Target, a DUF5103 domain-containing protein from Hymenobacter: MKNLLLTLVMAALSLTSFGQKIAAKKNLITVDKQPYASIEYDGVDTYYVSSPQNERLFVVKWLYFNDPAAASATNAGGATSYLQFIFPGSHTLVETATPAPSFTAFPLILARQIYTARLLKNGALDSQAVADFASINGLLYSARRQALDRPIVVPVGSGY

Starting design, a 64-residue minibinder: MRELTDKEIKKIKKAAYGTSARAFAFYLIMAGYSPEDIAVYMAAYIKLKEKGIDEFFDDDDDDE

Backbone model:
Amino acid sequence: MKNLLLTLVMAALSLTSFGQKIAAKKNLITVDKQPYASIEYDGVDTYYVSSPQNERLFVVKWLYFNDPAAASATNAGGATSYLQFIFPGSHTLVETATPAPSFTAFPLILARQIYTARLLKNGALDSQAVADFASINGLLYSARRQALDRPIVVPVGSGY
Amino acid sequence: MRELTDKEIKKIKKAAYGTSARAFAFYLIMAGYSPEDIAVYMAAYIKLKEKGIDEFFDDDDDDE
């Protein structure tokens, strides 16, 4: 029962990802030529997601830190990035990995992620989809950053 | 530094829209580009940003 439900959800998400054409003209995002969202970039790290009628819905930040566990031959410093979704009405934060590198403009990549998670319905946030998105993804990057920033606690009586 | 092909410049133009210098460099690192190629790509990115190329983006995603 639980495995069947998870399988159906994964299959449905896969089907909705195929064949849909996401396009941009300036800030306007369309899906199959229908207005879907507006994504405005602040020139630094913040993407403002609005309805096609320019009503602000949520914000996405592209954030960075260095994680020694991510170090490799081509990434010696362990450079790590993630997306932080900020849903203002519920004070909900959700964090995801940055999508795989591509030469597609990032607002289109972000629009694909928003569409795949079904965050928008009829030009508005879908509260159940936001809750599901938060449940699936959580806040793992903020938790990791906090763990890396904490002082090393010496187990023998040092006090710091 | 090597010269970039027209195809590479077109790709950089697409990627520059809505993408900071830090984000673009991060993508090149994660895609496994050599430090030399990263330097060449970043120089081209900066030149395109100085011309305001990210202000006139009209494109779509592929479903590949």
């Amino acid at each position: 029962m639980k495995n069947l439900l998870l399988t159906l959800v994964m299959a449905a998400l896969s089907l909705t990802s195929f064949g849909q054409k996401i396009a941009a003209k300036k800030n306007l995002i369309t899906v199959d030529k229908q207005p879907y969202a507006s994504i405005e970039y602040d020139g630094v790290d913040t993407y403002y997601v609005s309805s096609p009628q320019n009503e602000r819905l949520f914000v996405v930040k592209w954030l960075y830190f260095n994680d020694p566990a991510a170090a490799s031959a081509t990434n010696a410093g362990g450079a790590t990035s993630y997306l932080q979704f900020i849903f203002p009405g519920s004070h909900t934060l959700v964090e995801t990995a940055t999508p795989a590198p591509s030469f597609t403009a990032f607002p289109l990549i972000l629009a694909r992620q928003i569409y795949t998670a079904r965050l928008l319905k009829n030009g508005a946030l879908d509260s159940q989809a936001v809750a599901d998105f938060a449940s699936i993804n959580g806040l793992l990057y903020s938790a990791r950053r906090q763990a890396l920033d904490r002082p090393i606690v010496v187990p023998v009586g040092s006090g710091y | 530094m090597r010269e970039l092909t027209d195809k590479e410049i077109k790709k950089i133009k697409k990627a520059a829209y809505g993408t900071s210098a830090r984000a673009f460099a991060f993508y090149l690192i994660m895609a496994g580009y050599s430090p030399e190629d990263i330097a060449v790509y970043m120089a081209a990115y900066i030149k395109l940003k100085e011309k305001g190329i990210d202000e006139f983006f009209d494109d779509d995603d592929d479903d590949e």

The site includes a target loop spanning Pro101 to Ala105, the helix after it, aromatic strand residues (Tyr41, Tyr47, Trp62, Tyr64) and the stretch from Lys21 to Lys26. All structures here, and all verdicts on binding, come from computation rather than measurement. Each variant mutates the reference, the best binder so far.

## Variant 1

Binder loop residue Tyr17 lies against target Ala105 and Pro107 and hydrogen-bonds to the Lys26 backbone. Tyr27, in helix 2, contacts target Trp62 and Pro101. What do Y17F and Y27M do?

Prediction: Binding is improved, and this becomes the reference. Phe17 keeps the packing without the hydrogen bond, while Met27 trades target Trp62 for Phe103. Nonpolar side chains seem to suit both spots, though neither mutation is tested alone.

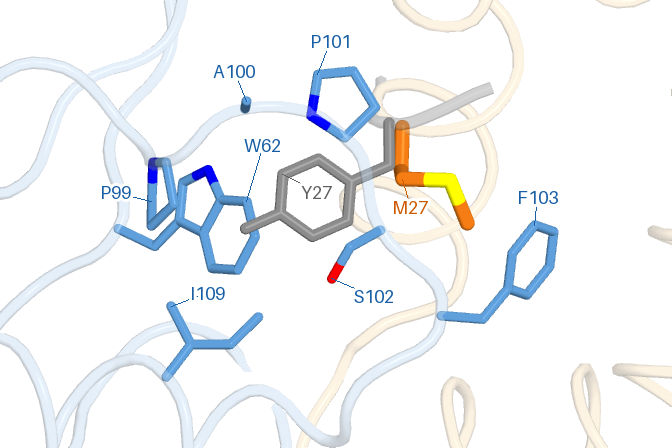
Y27M near target Trp62, Pro101 and Phe103, with the old side chain gray, the new one orange and target residues blue. Throughout, dashed lines are the polar contacts of just the one model drawn; the text follows the consensus of the predictions, so the two can differ.

## Variant 2

In the binder's loops, Gly18 makes a backbone hydrogen bond to target Tyr47, Phe57 contacts target Ala24, Ala105 and Leu108, and Asp61 grazes target residues 21–23. How do G18V, F57R and D61I fare?

Prediction: The variant greatly underperforms in silico, with no reliable binding mode. Placing a charged arginine on a nonpolar patch is one possible cause.

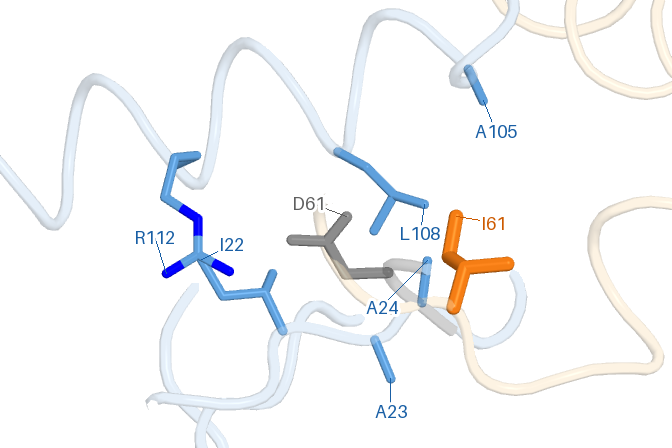
D61I laid onto the reference pose, near target Ile22, Ala23 and Arg112.

## Variant 3

Binder Gly18 bonds to target Tyr47, and Ile29 in helix 2 brushes target Thr74. What follows from G18W and I29Q?

Prediction: Binding is essentially unchanged, and the reference stays. Trp18 keeps the bond and reaches target Tyr41, Ala105 and Pro107, while Gln29 hydrogen-bonds to target Thr74 and Asn75. Binder Phe17 loses Ala105 and Pro107, perhaps cancelling these gains.

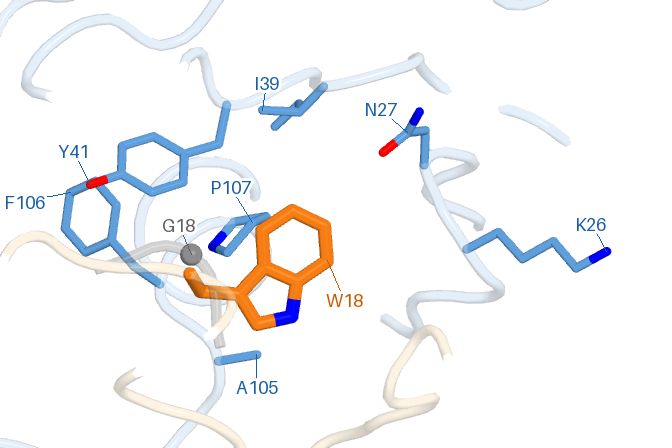
G18W beside target Tyr41, Ala105 and Pro107.

## Variant 4

Binder loop residue Thr19 lightly touches target Tyr41, Tyr47 and Phe106. Does T19S matter?

Prediction: Affinity increases, and Ser19 is carried forward. Its own contacts remain faint, but the binder shifts, bringing its Phe17 against target Ala24 and Lys26 and its Phe56 against target Ala23. Losing a methyl group may let the loop settle better.

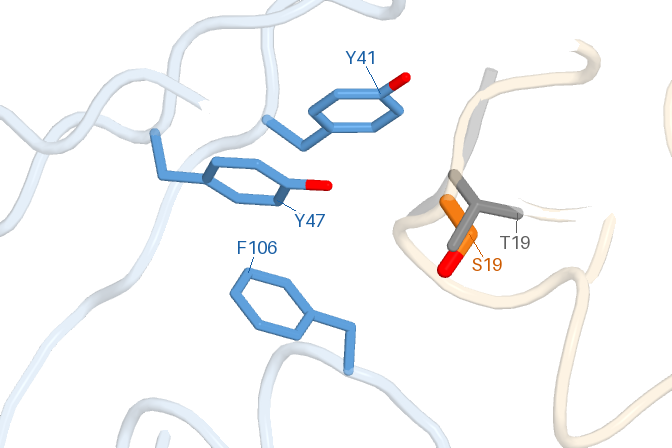
T19S near target Tyr41, Tyr47 and Phe106.

## Variant 5

Binder Met27 rests on target Pro101, Ser102 and Phe103, and binder Tyr41, in helix 3, also meets Phe103. What comes of M27V and Y41V?

Prediction: The pair strongly destabilizes the complex, leaving no dependable pose. Valine may be too short to reach the target loop from either position.

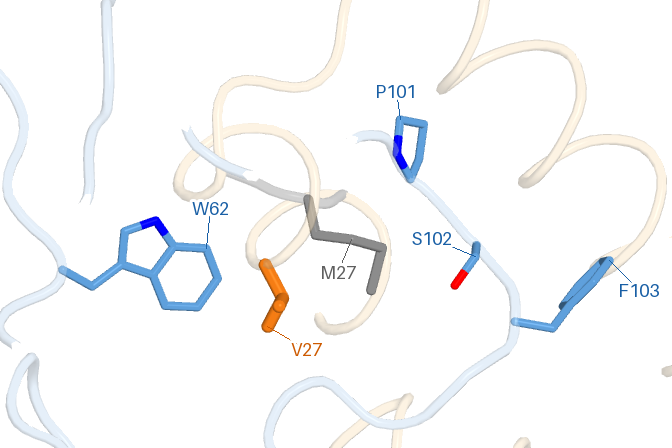
M27V beside target Pro101, Ser102 and Phe103.

## Variant 6

Binder Lys14, in helix 1, lies along target Thr104 and Ala105, while Met30 in helix 2 skims target Asn75 and Pro101. How does the binder take K14L and M30F?

Prediction: Binding is sharply reduced, and no convincing complex emerges. Either the loss of lysine's reach and charge or a bulky ring at position 30 could be responsible.

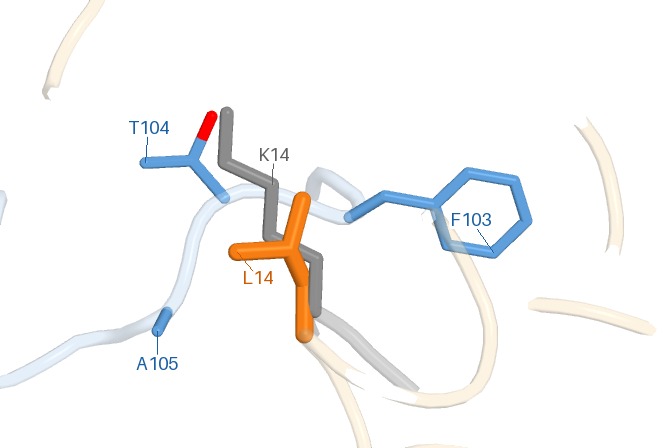
K14L near target Phe103, Thr104 and Ala105.

## Variant 7

Binder Lys11, in helix 1, contacts target Phe103, and Arg22, in helix 2, contacts target Tyr64. What is the effect of K11S and R22M?

Prediction: Affinity decreases. Both contacts persist, and Met22 adds target Trp62, so the contacts do not explain the drop. Both mutations remove a positive charge beside an aromatic ring, which may contribute.

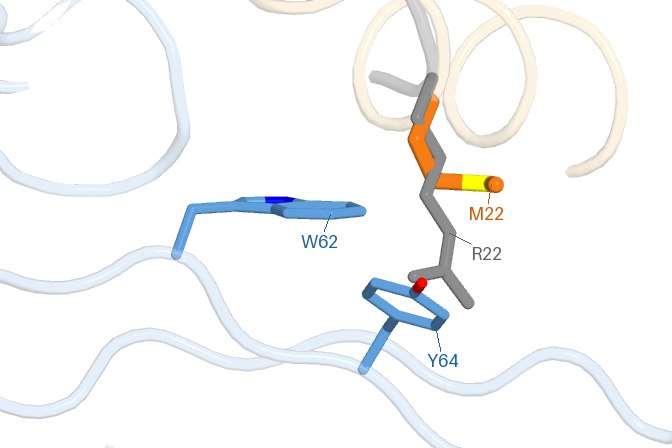
R22M beside target Trp62 and Tyr64.

## Variant 8

Binder Lys14 runs along target Thr104 and Ala105. What does K14Y do alone?

Prediction: The variant underperforms badly in silico. Tyr14 only grazes target residues 103–105, suggesting that a rigid ring cannot follow this loop as a long, flexible side chain can.

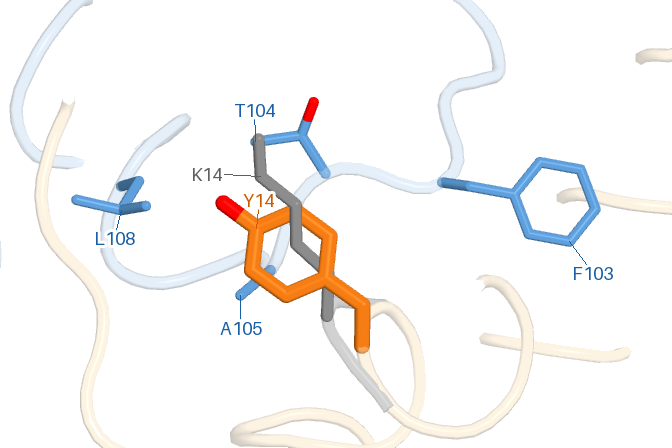
K14Y near target Phe103, Thr104 and Ala105.

## Variant 9

Binder Ser20 and Phe57 make backbone hydrogen bonds to target Tyr41 and Ala24, respectively. Phe26, in helix 2, covers target Tyr64, Ala79 and Ser81. How do S20E, F26T and F57M fare?

Prediction: Affinity falls steeply, and the binder finds no trustworthy placement. Two rings disappear and a charge arrives near the target's aromatics, but these effects cannot be separated.

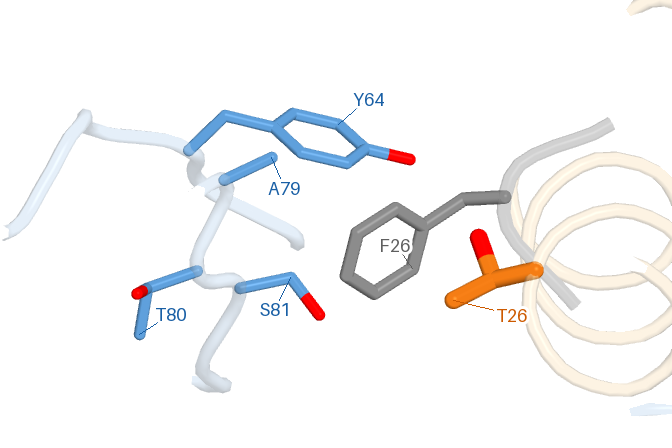
F26T laid onto the reference pose, near target Tyr64, Ala79 and Ser81.

## Variant 10

Binder Phe26 spans target Tyr64, Ala79 and Ser81. What happens with F26V?

Prediction: Binding stays about level, and the reference is retained. Val26 touches only Tyr64, while binder Phe17 and Ser19 gain contact with target Phe106 and some other contacts lapse. The ring appears dispensable.

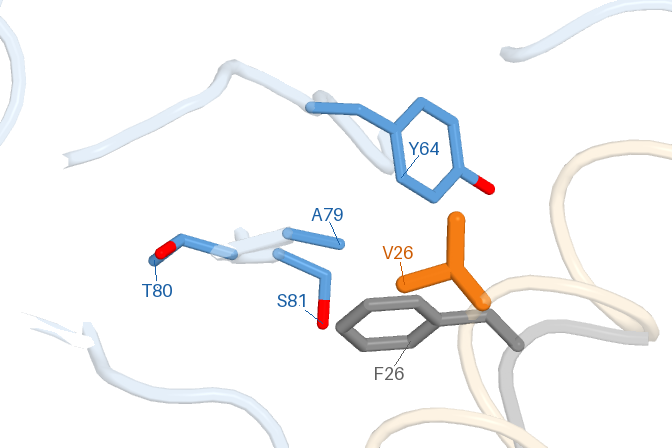
F26V near target Tyr64, Ala79 and Ser81.

## Variant 11

Binder Ala23, in helix 2, sits against target Trp62 and hydrogen-bonds through its backbone to Tyr64. What does A23F bring?

Prediction: It greatly destabilizes the complex. Phe23 contacts target Trp62 and Phe106, but the hydrogen bond is gone. The ring probably needs more room than this close approach allows.

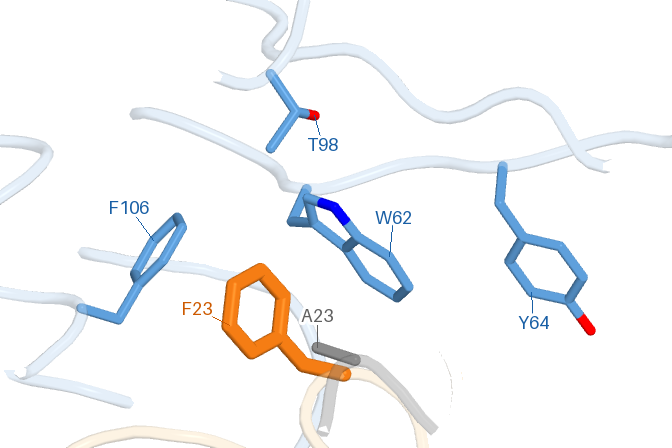
A23F among target Trp62, Tyr64 and Phe106.

## Variant 12

In the binder's loops, Tyr33 leans on target Phe103 and Asp54 brushes target Lys25 and Lys26. What results from Y33R and D54R?

Prediction: Binding is much reduced. Arg33 scarcely reaches Phe103, Arg54 has no lasting contact, and the binder shifts. Lost aromatic packing and repulsion from the lysines are both plausible causes.

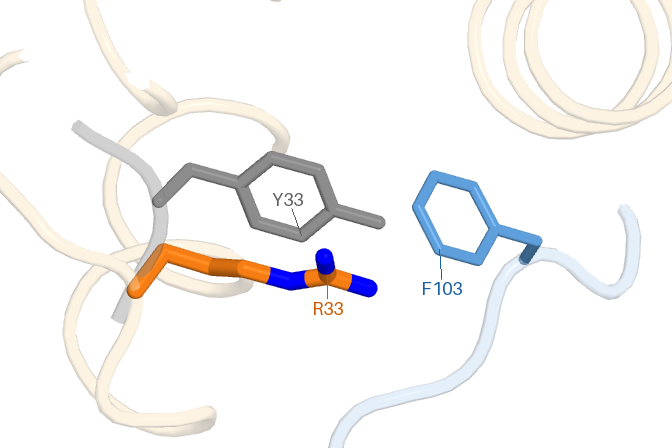
Y33R beside target Phe103.

## Variant 13

Binder Tyr41 meets target Phe103 from helix 3. How does Y41V fare by itself?

Prediction: Affinity decreases sharply. Val41 makes no steady contact, the pose moves, and binder Ala15 loses its backbone bond to Phe103. The tyrosine likely helps hold the target ring in place, and its loss could suffice to explain variant 5.

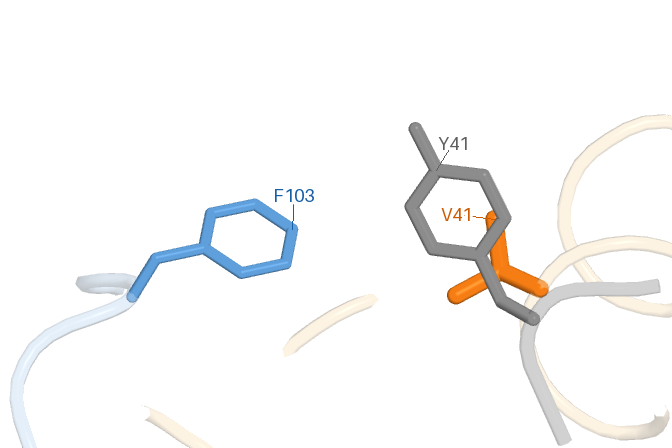
Y41V beside target Phe103.

## Variant 14

Binder Lys14 contacts target Thr104 and Ala105, and Leu28, in helix 2, contacts target Phe103. What do K14R and L28F do?

Prediction: In silico, the variant underperforms by a wide margin. Arg14 hydrogen-bonds to the Phe103 backbone and Phe28 meets its ring, but binder Ala15 and Phe24 lose hold of it. The larger Phe28 may crowd the pocket around that ring.

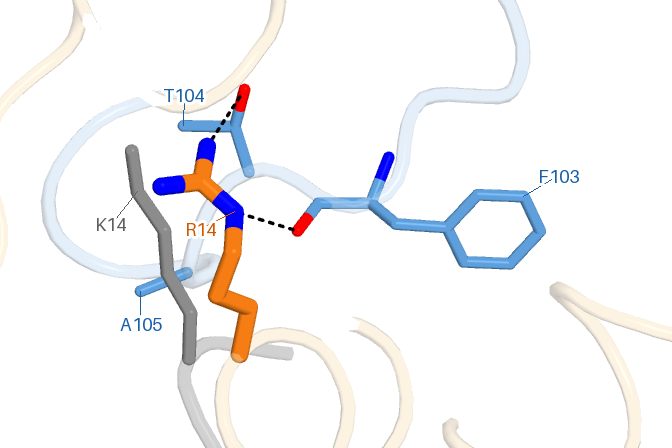
K14R from this variant, near target Phe103, Thr104 and Ala105.

## Variant 15

Binder Lys14 lies on target Thr104 and Ala105, and loop residue Phe56 on target Ala23. What about K14R with F56E?

Prediction: This outperforms the reference in silico and replaces it. Arg14 spans target residues 103–105, Glu56 contacts target Ala23 and Lys25, and binder Asp54 gains a salt bridge to target Lys26. An acid plausibly suits this lysine-rich stretch. Arginine is tolerated here, pointing to L28F as the likelier problem in variant 14.

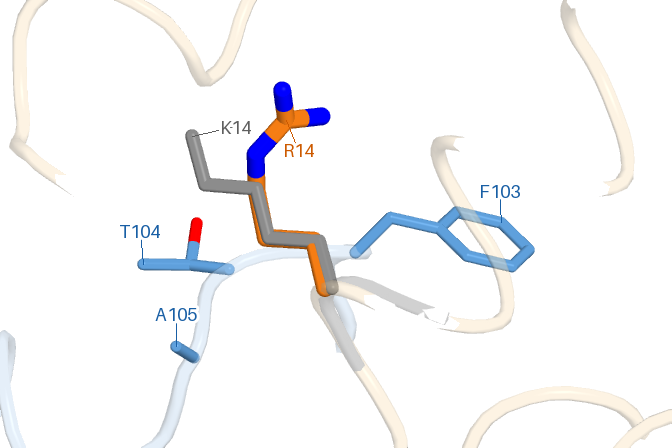
K14R from this variant, beside target Phe103, Thr104 and Ala105.

## Variant 16

Binder Lys11 touches target Phe103, and Ala31 in helix 2 has no stable contact. Loop residue Asp59 pairs backbones with target Ile22 and forms a salt bridge with target Arg112. What follows from K11R, A31K and D59E?

Prediction: The trio stabilizes the complex and is carried forward. Arg11 stays on Phe103, and Lys31 reaches target Pro101 and Phe103. Glu59 keeps both interactions and adds packing and another hydrogen bond to Ile22. Extra reach may help, though no single mutation can be credited.

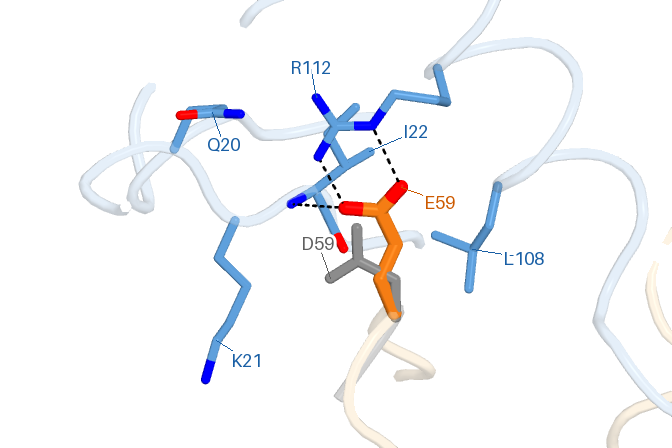
D59E near target Ile22 and Arg112.

## Variant 17

Binder Phe57 pairs its backbone with target Ala24. Does F57Y change anything?

Prediction: Binding is reduced. The backbone bond survives, but binder Arg14 loses target Ala105 and binder Glu56 loses target Ala23, despite gains elsewhere. The hydroxyl may sit poorly near nonpolar target Ala105 and Leu108.

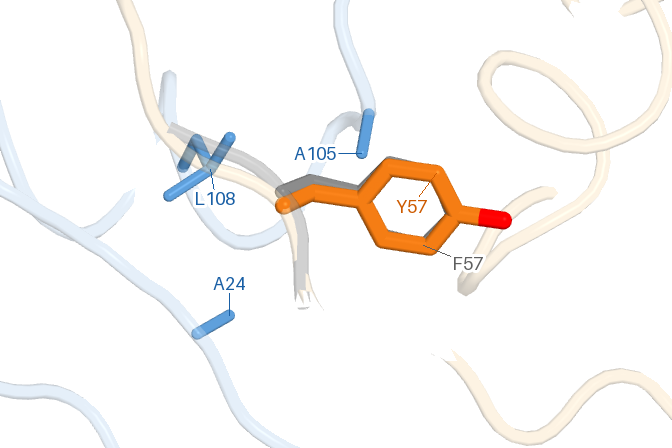
F57Y near target Ala24, Ala105 and Leu108.

## What this target wants

Variant 16 is the best overall, with predicted binding far above the start. It carries K11R, K14R, Y17F, T19S, Y27M, A31K, F56E and D59E.

Final design: MRELTDKEIKRIKRAAFGSSARAFAFMLIMKGYSPEDIAVYMAAYIKLKEKGIDEEFDEDDDDE

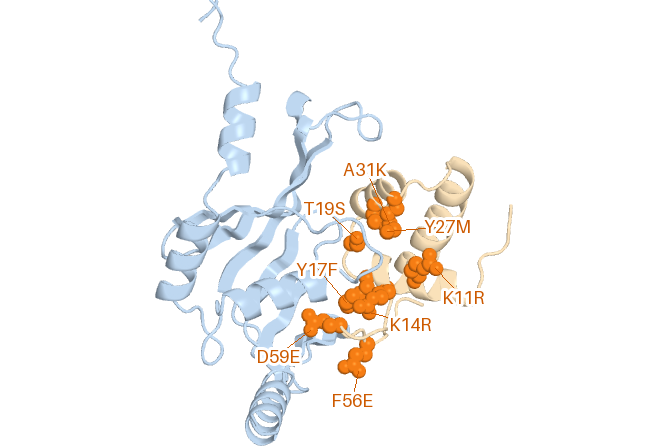
The final complex, with the target pale blue, the binder pale orange and side chains that differ from the start as orange spheres.

The predictions favor enclosing target Phe103 with binder Ala15, Met27, Leu28, Tyr33 and especially Tyr41, flanked by long, basic side chains at 11, 14 and 31. They favor binder Phe17 against target Ala105 and Pro107, and small binder residues at 19 and 23 near the target's aromatics. Along target residues 21–26 and Arg112, they favor an acidic binder tail with backbone pairing at 57 and 59.

In the binder, the predictions argue against valine at 41, tyrosine at 14 or 57, and phenylalanine at 23. Evidence against enlarging Leu28 or making position 54 positive is less certain, since those mutations come with others. Positions 18, 26 and 29 accept some substitutions with no predicted gain.